User: The target is a DUF6911 family protein from Pectobacteriaceae, possibly a single domain of it, and the binder is an antibody Fv.

The target sequence is MERIEGKKGTLTIDVINSNESEAECLQLRTEKGFYFMTLGGVKDGEYVVKTYRDLSQPDIEIMILGDNWPAQNITKNFDIVKLVFKEFFDTGNVETRLLN

The starting Fv is VH: QVQLVESGGGSVQPGRSLRLSCEASGFKFSSKNMHWVRQPPGKGLEWVSSIFSILGLKAYADSVKGRFTISRDNARNSLYLQMNSLRLEDTAFYYCAKLVGYASRSRPGDDYWGQGTLVTVSS VL: QSVLTQPPSASGTPGQRVTISCSGSSSNIRFSSVYWYQQLPGTAPKLLIYRYDKRPSGVPDRFSGSRSGTSASLAISGLRSEDEADYYCAAAIRDFFKGSVFGTGTKVTVL

The predicted pose of the binder on its target:
């Protein structure tokens, strides 16, 4: 985790177990200290994506790795990124208060 | 009862724009991820773009990124594809689709596909 | 760049078993999520197989799917003239913002 802080790239972790977890995949996209985390999974037969949300941020987009993402779904706080990835690694899911 | 009806195809010169529409009926459109898939005449299928239902996040094939924009209007049960800076290689039938096989652990359900609308880009 | 390769054609006589391979060149392809389409001339694709070996309701059990490593296979048992069509595999990519990849397609001919 610490080796990604302030770097550029994508990190992907898949869930292999299918026992009742709706989560399948956690991704981090990062560039220039912006962190965009997405948790993909299946709910009611449909693929759903949860993200970090901070509605105090402006309603603009930020480019990360050549794609534009909503600033309200991006954090600059790497401690949040570490918390999310640790929880996902330990449990195969992430609490709704962190990603929703 | 499910229908997906594409429209807006046609013939244009390279560099021009087209907007495709897809009107959906017979299912809860607002809760479904939606996709555009294209097929050049006589050739195979190619994923173009997706829009997710919950957050409206968007994904694009590298070949169209920066030129195409997917959008949806849940109040009108409609999906759109704005195609700018069209190229000869964009010539294809464009299908509006709801795809069940997108995720490795999807529950069973039917795909829904439209009939396709032809886009021809030629000088 | 992710590619799913299929043989361009396959053929058999009525009653025979035909198999179609689908192989990838990238570790990013989710072979646990391979799905198969049948496309009759002039029509949209129809889903035959999802999650590599599951059939949707209404698909005959003579269609079956399997996978091994970075390869998947569609089998058509008891081949019938109405099975003459194009067949495509498809799979999700691990980066779910990169969508799905479709196979190169196989034309099945019934002799």
């Amino acid at each position: 985790m610490e080796r990604i802080e302030g770097k550029k790239g994508t990190l992907t972790i898949d869930v292999i177990n299918s026992n009742e977890s709706e989560a399948e995949c956690l991704q981090l996209r990062t560039e220039k200290g912006f962190y965009f985390m997405t948790l993909g999974g299946v709910k009611d037969g449909e693929y759903v994506v949860k993200t970090y949300r901070d509605l105090s941020q402006p309603d603009i987009e930020i480019m990360i790795l050549g794609d534009n993402w909503p600033a309200q779904n991006i954090t600059k706080n790497f401690d949040i990124v570490k918390l999310v990835f640790k929880e996902f690694f330990d449990t195969g899911n992430v609490e709704t208060r962190l990603l929703n | 009862q499910v229908q997906l009806v594409e429209s807006g195809g046609g013939s244009v010169q390279p560099g021009r724009s087209l907007r495709l529409s897809c009107e959906a009926s017979g299912f809860k459109f607002s809760s479904k991820n939606m996709h555009w898939v294209r097929q050049p005449p006589g050739k195979g299928l190619e994923w173009v773009s997706s829009i997710f239902s919950i957050l409206g996040l968007k994904a694009y094939a590298d070949s169209v990124k920066g030129r195409f924009t997917i959008s949806r209007d849940n109040a009108r049960n409609s999906l759109y594809l704005q195609m700018n800076s069209l190229r000869l290689e964009d010539t294809a039938f464009y299908y509006c689709a709801k795809l069940v096989g997108y995720a490795s652990r999807s529950r069973p359900g039917d795909d829904y596909w439209g009939q396709g609308t032809l886009v021809t880009v030629s000088s | 760049q992710s590619v799913l390769t299929q043989p361009p054609s396959a053929s058999g006589t009525p009653g025979q078993r035909v198999t179609i391979s689908c192989s990838g060149s990238s570790s990013n392809i989710r072979f646990s999520s391979v799905y198969w389409y049948q496309q009759l001339p002039g029509t949209a694709p129809k889903l035959l197989i999802y999650r590599y070996d599951k059939r949707p309701s209404g698909v005959p059990d003579r269609f079956s799917g399997s996978r091994s490593g970075t390869s998947a296979s569609l089998a058509i048992s008891g081949l019938r003239s109405e099975d003459e069509a194009d067949y495509y595999c498809a799979a999700a990519i691990r980066d779910f913002f990169k969508g799905s990849v479709f196979g190169t397609g196989t034309k099945v001919t019934v002799l």

Where does the antibody sit?

Reply: It lies across a group of strands, with the acidic Asp14, Glu24, Glu46 and Asp67 scattered around a largely nonpolar patch that includes Phe36, Tyr47, Val49 and Trp69. Those are target residues; antibody residues always carry HC or LC, for heavy or light chain, and are numbered sequentially along each chain. All structures and binding effects here are computed estimates that experiments would have to confirm.

Each trial is compared with the parent sequence, meaning the best design so far.

User: What happens with HC S31H and LC D95L/F97W?

Reply: The calculation is about indifferent, so the parent sequence stays. In CDR-L3, LC Leu95 cannot keep the aspartate's salt bridge to Arg29. LC Trp97 still rests on Arg29 and Trp69 but trades Phe36 and Thr38 for Gln27. HC His31 only grazes Glu46, as the serine does. The contacts do not explain why losing that salt bridge, and another from LC Arg30 to Asp14, costs so little.

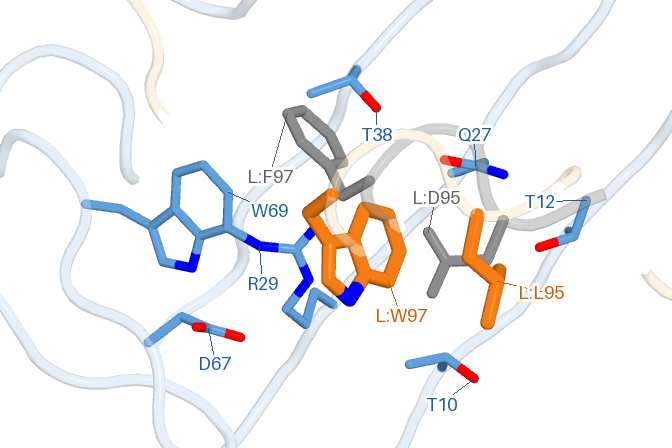
LC F97W and D95L near target Gln27, Arg29, Thr38 and Trp69, with old side chains in gray, new ones in orange and target residues in blue. Here and below, any dashes link polar atoms that lie close in one sampled model; the description keeps to bonds found in a majority of the models.

User: How about HC S106T, in CDR-H3?

Reply: It makes no real difference and is not kept. The serine brushes Glu24 and Val42, while the threonine brushes Gly45 and Glu46. Both are probably too short to engage the target firmly from here.

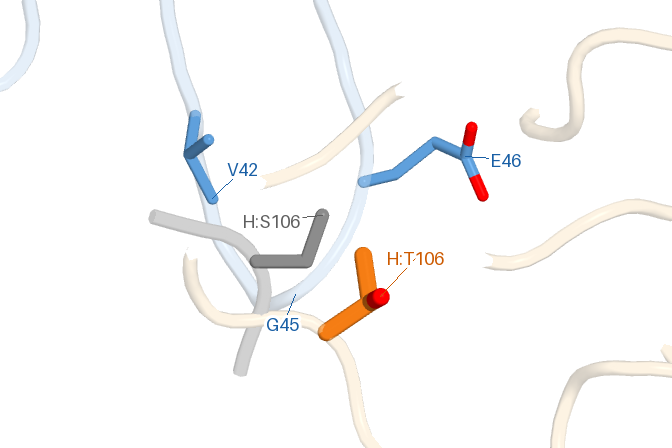
HC S106T beside target Val42, Gly45 and Glu46.

User: What does HC L55N/P108L do?

Reply: This pair is favored by the calculation and becomes the parent sequence. In CDR-H2, HC Leu55 leans on Thr51, whereas the asparagine's amide hydrogen-bonds to the backbone of Val49. Position 108, in CDR-H3, has no lasting contact as either proline or leucine, though removing a proline could change how the loop bends. The trial cannot separate the two effects.

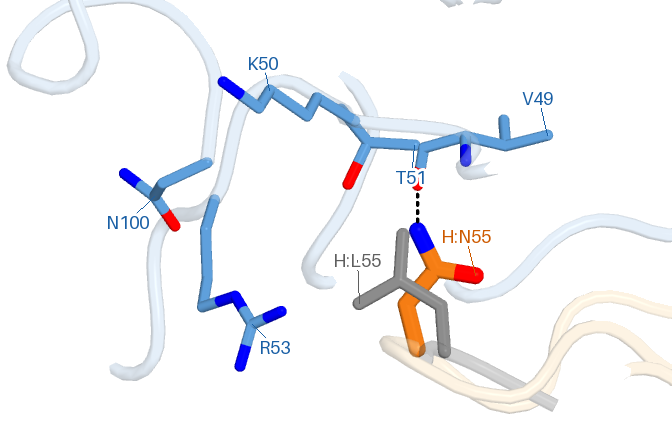
HC L55N near target Val49, Lys50, Thr51 and Arg53.

User: And HC I54S/S106R with LC F96L?

Reply: The calculation favors them, and all three are carried forward. HC Ser54 keeps the isoleucine's contact with Val48 and adds a hydrogen bond to the Val49 backbone. HC Arg106 reaches much farther than serine, forming a salt bridge with Glu24, bonding to the backbones of Ser18 and Ser21, and lying against Val42.

LC Leu96 covers less surface than phenylalanine, giving up Cys25, Thr38 and Gly40, but it holds Tyr47 and Val49 and bonds to Gln27 through its backbone. Better polar pairing plausibly helps, although no single replacement can take the credit.

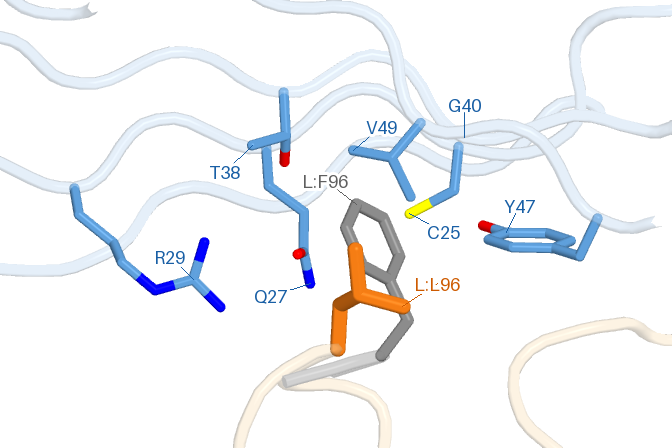
LC F96L among target Cys25, Gln27, Thr38, Tyr47 and Val49.

User: How does HC A103G/L108R fare?

Reply: It comes out about level, leaving the parent sequence as it is. By now HC Leu108 nestles against Val42, Glu46 and Tyr47, and arginine there finds no stable partner. HC Gly103 exchanges the alanine's packing on Tyr47 for a backbone hydrogen bond, and HC Arg107 picks up Val42. These gains may offset the loss.

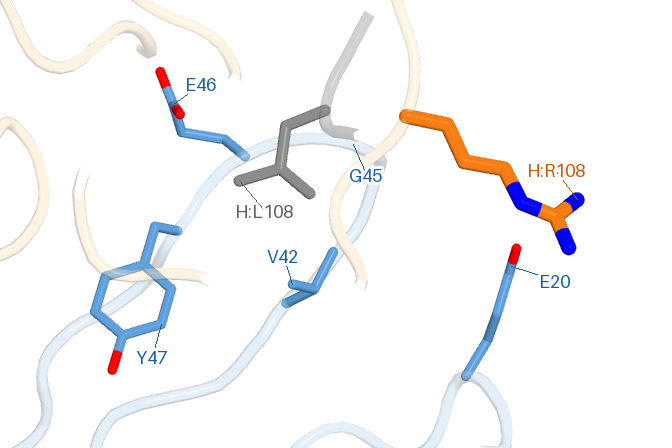
HC L108R near target Val42, Glu46 and Tyr47.

User: What about HC S54M with LC F97Q?

Reply: The combination is disfavored by the calculation and is dropped. HC Met54 touches Val48 and Lys50 but has no hydroxyl to bond with the Val49 backbone. LC Phe97 spreads over Arg29, Phe36, Thr38 and Trp69, while glutamine retains only Trp69. Either loss could be responsible.

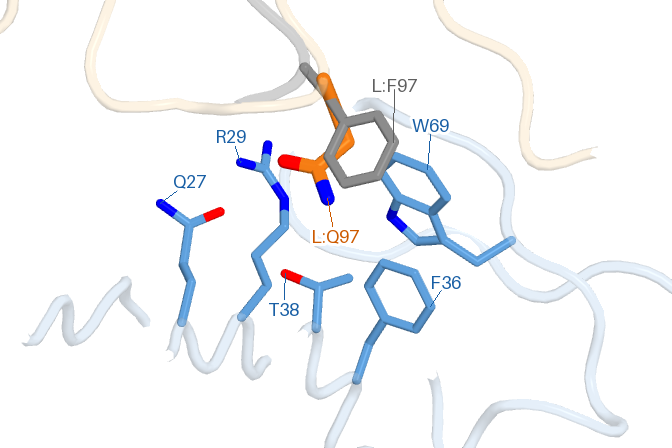
LC F97Q near target Arg29, Phe36, Thr38 and Trp69.

User: And LC F97Q alone?

Reply: The calculation disfavors that too. The glutamine meets Thr38 and Trp69 but misses Arg29 and Phe36. A flexible, polar amide seems a poor substitute for a flat ring on this aromatic patch. This replacement could therefore account for the previous result, leaving the effect of HC Met54 unresolved.

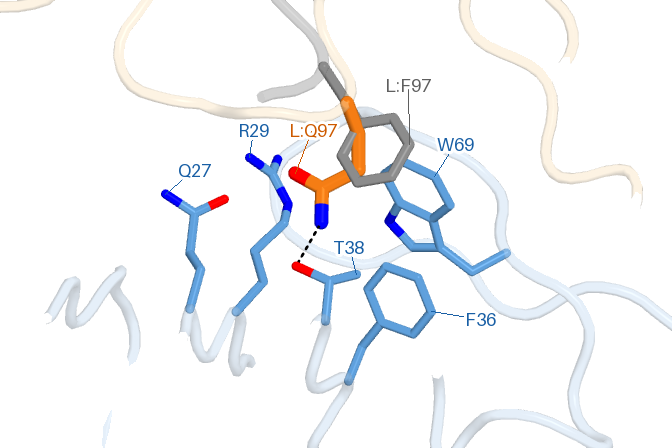
LC F97Q on its own, with target Arg29, Phe36, Thr38 and Trp69.

User: What comes of HC A103P?

Reply: Proline is favored by the calculation and joins the parent sequence. Like alanine, it sits against Tyr47. Its ring restricts the backbone and suits an aromatic face, so it may steady CDR-H3 in a useful shape. Contacts also shift around Glu46, where HC Ser31 gains a hydrogen bond and HC Lys32 packs in, while HC Asn33 loses a hydrogen bond.

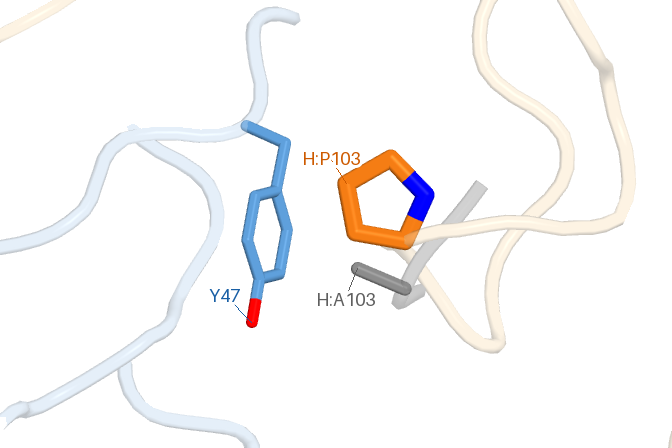
HC A103P beside target Tyr47.

User: How does HC S31Y/N55G/L108I compare?

Reply: The calculation disfavors the set, so it is left behind. HC Tyr31 hardly reaches Glu46, losing the serine's hydrogen bond. HC Gly55 has no side chain to bond with the Val49 backbone, and nearby HC Ser54 slips off Val48. HC Ile108 preserves the leucine's contacts with Val42, Glu46 and Tyr47, which makes the other two replacements likelier causes.

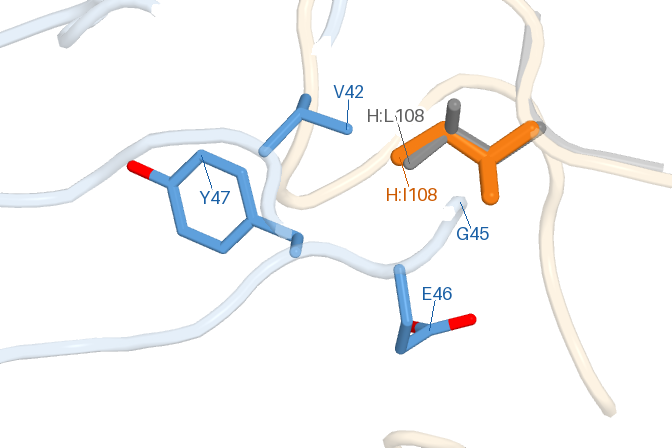
HC L108I with target Val42, Glu46 and Tyr47.

User: What is the effect of LC R94V?

Reply: It is essentially neutral, and the arginine stays. Valine gives up the salt bridge to Asp14 and a hydrogen bond to the Thr12 backbone, but still rests on Thr12 and gains a backbone hydrogen bond to Gln27. The salt bridge appears dispensable, perhaps because LC Arg30 also pairs with Asp14.

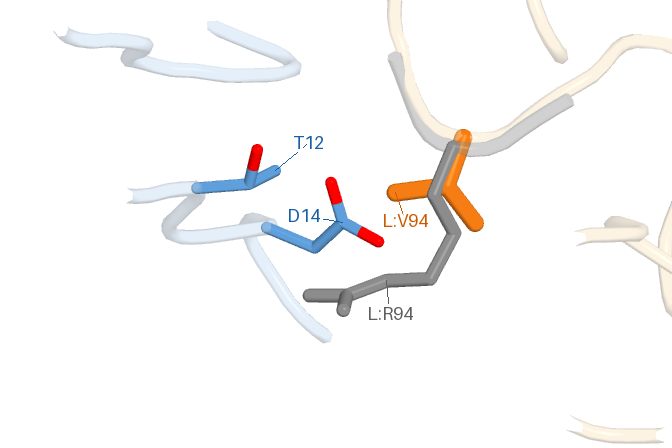
LC R94V near target Thr12 and Asp14.

User: And HC S31T/K32R/P103R?

Reply: These are disfavored by the calculation and not adopted. HC Thr31 loses the serine's hydrogen bond to Glu46. HC Arg32 bonds to the Gly45 backbone in place of the lysine's salt bridge to Glu46, so keeping a charge does not guarantee keeping its partner. HC Arg103 still touches Tyr47, but HC Ser104 and HC Leu108 come away from it. Both the looser hold on Glu46 and the loss of proline may contribute.

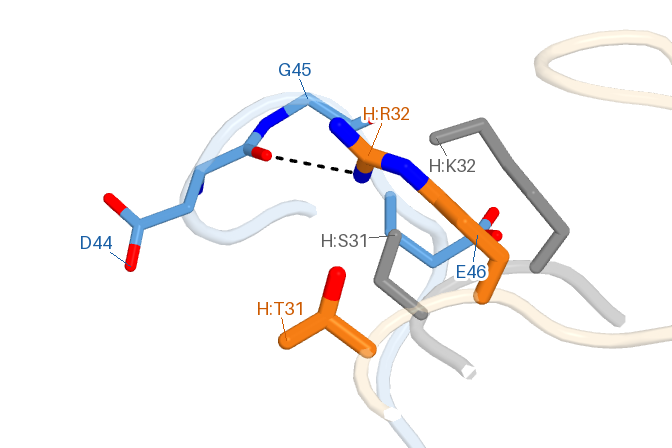
HC K32R and S31T near target Asp44, Gly45 and Glu46.

User: What does HC S104N do?

Reply: The calculation disfavors it, so serine remains. The serine hydrogen-bonds to Glu24 while touching Tyr47; asparagine keeps only the Tyr47 contact. Next door, HC Arg105 loses hydrogen bonds to Val15 and Glu24, and HC Ser31 loses its bond to Glu46. The longer amide probably fails to fit where the short hydroxyl does, unsettling the loop.

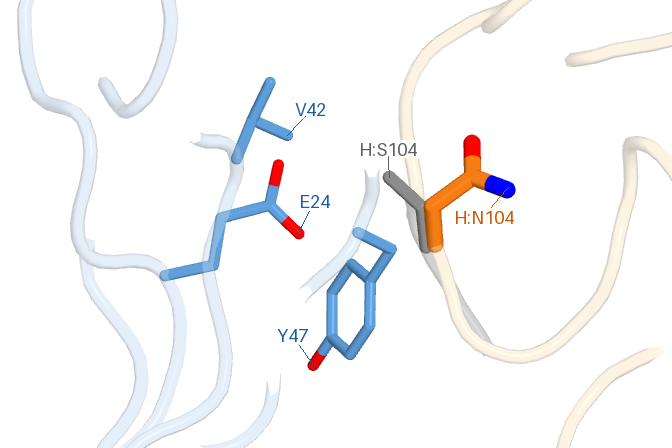
HC S104N with target Glu24, Val42 and Tyr47.

User: How about HC N55V?

Reply: The prediction scarcely moves, and the parent sequence is retained. Valine has no persistent target contact, so the asparagine's bond to the Val49 backbone disappears, while HC Leu57 shifts from Pro70 onto Val49. That bond is apparently not essential, which cautions against crediting it for the earlier gain from HC L55N/P108L.

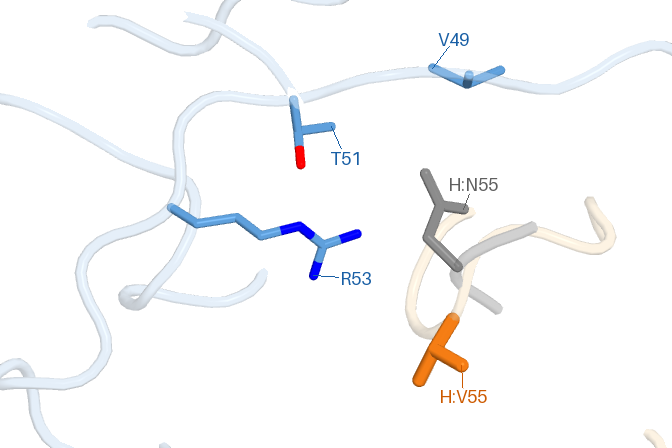
HC N55V near target Val49, Thr51 and Arg53.

User: What happens with HC P103I/R106K and LC L96P?

Reply: This trio is disfavored by the calculation and set aside. HC Ile103 only skims Tyr47, where proline packs. HC Lys106 keeps Val42 and bonds to the Ser21 backbone, but leaves Glu24. LC Pro96 retains Tyr47 while losing Val49 and the backbone bond to Gln27, consistent with proline having no backbone NH to donate. Any of these could matter.

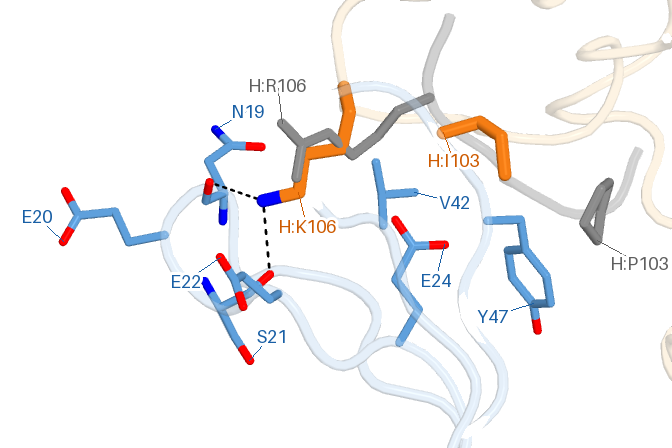
HC R106K and P103I near target Ser21, Glu24, Val42 and Tyr47, with the old binder laid onto the new pose.

User: And HC S31E/N55L/L108R?

Reply: The calculation disfavors these replacements, and the parent sequence stands. HC Glu31 puts a negative charge near Glu46 and loses the serine's hydrogen bond, while the salt bridge from HC Lys32 also goes. HC Leu55 trades the Val49 backbone for Thr51, and HC Arg108 abandons the leucine's patch. Charge repulsion is a reasonable suspect, since other trials tolerate Arg108 or a nonpolar residue at HC 55, but it is not isolated.

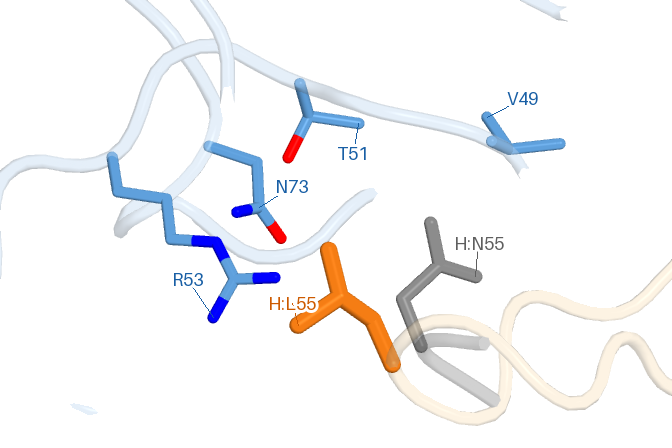
HC N55L near target Val49, Thr51 and Arg53.

User: Which design is best overall?

Reply: It is the one carrying HC I54S/L55N/A103P/S106R/P108L and LC F96L. The calculation strongly favors it over the start, and its interface is predicted with confidence.

Its sequence is VH: QVQLVESGGGSVQPGRSLRLSCEASGFKFSSKNMHWVRQPPGKGLEWVSSIFSSNGLKAYADSVKGRFTISRDNARNSLYLQMNSLRLEDTAFYYCAKLVGYPSRRRLGDDYWGQGTLVTVSS VL: QSVLTQPPSASGTPGQRVTISCSGSSSNIRFSSVYWYQQLPGTAPKLLIYRYDKRPSGVPDRFSGSRSGTSASLAISGLRSEDEADYYCAAAIRDLFKGSVFGTGTKVTVL

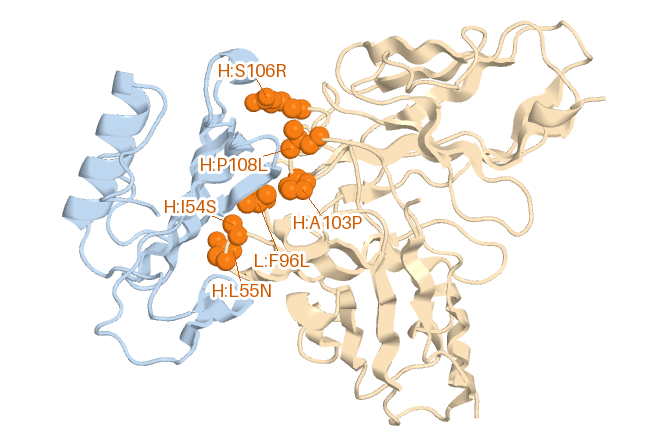
The whole final complex, with the target in pale blue, the binder in pale orange and side chains that differ from the start as orange spheres.

User: So what does this target want from a binder?

Reply: The predictions favor nonpolar cover for the central patch, with well-placed polar groups around it. The clearest evidence comes from single replacements, which support an aromatic ring at LC 97 against Phe36 and Trp69, proline at HC 103 against Tyr47, and a small hydroxyl at HC 104 for Glu24.

With less direct support, they favor HC Ser31 and HC Lys32 at Glu46, HC Ser54 at the Val49 backbone, and HC Arg106 alongside HC Arg105 near Glu24. Aliphatic side chains at HC 108 and LC 96 complete the cover around Tyr47. HC 55 and LC 94 are more forgiving, each accepting valine.

The predictions argue against glutamine at LC 97 and asparagine at HC 104. More tentatively, they discourage combinations that loosen the hold on Glu46, put an acid beside it, or exchange HC Pro103 for a bulkier residue.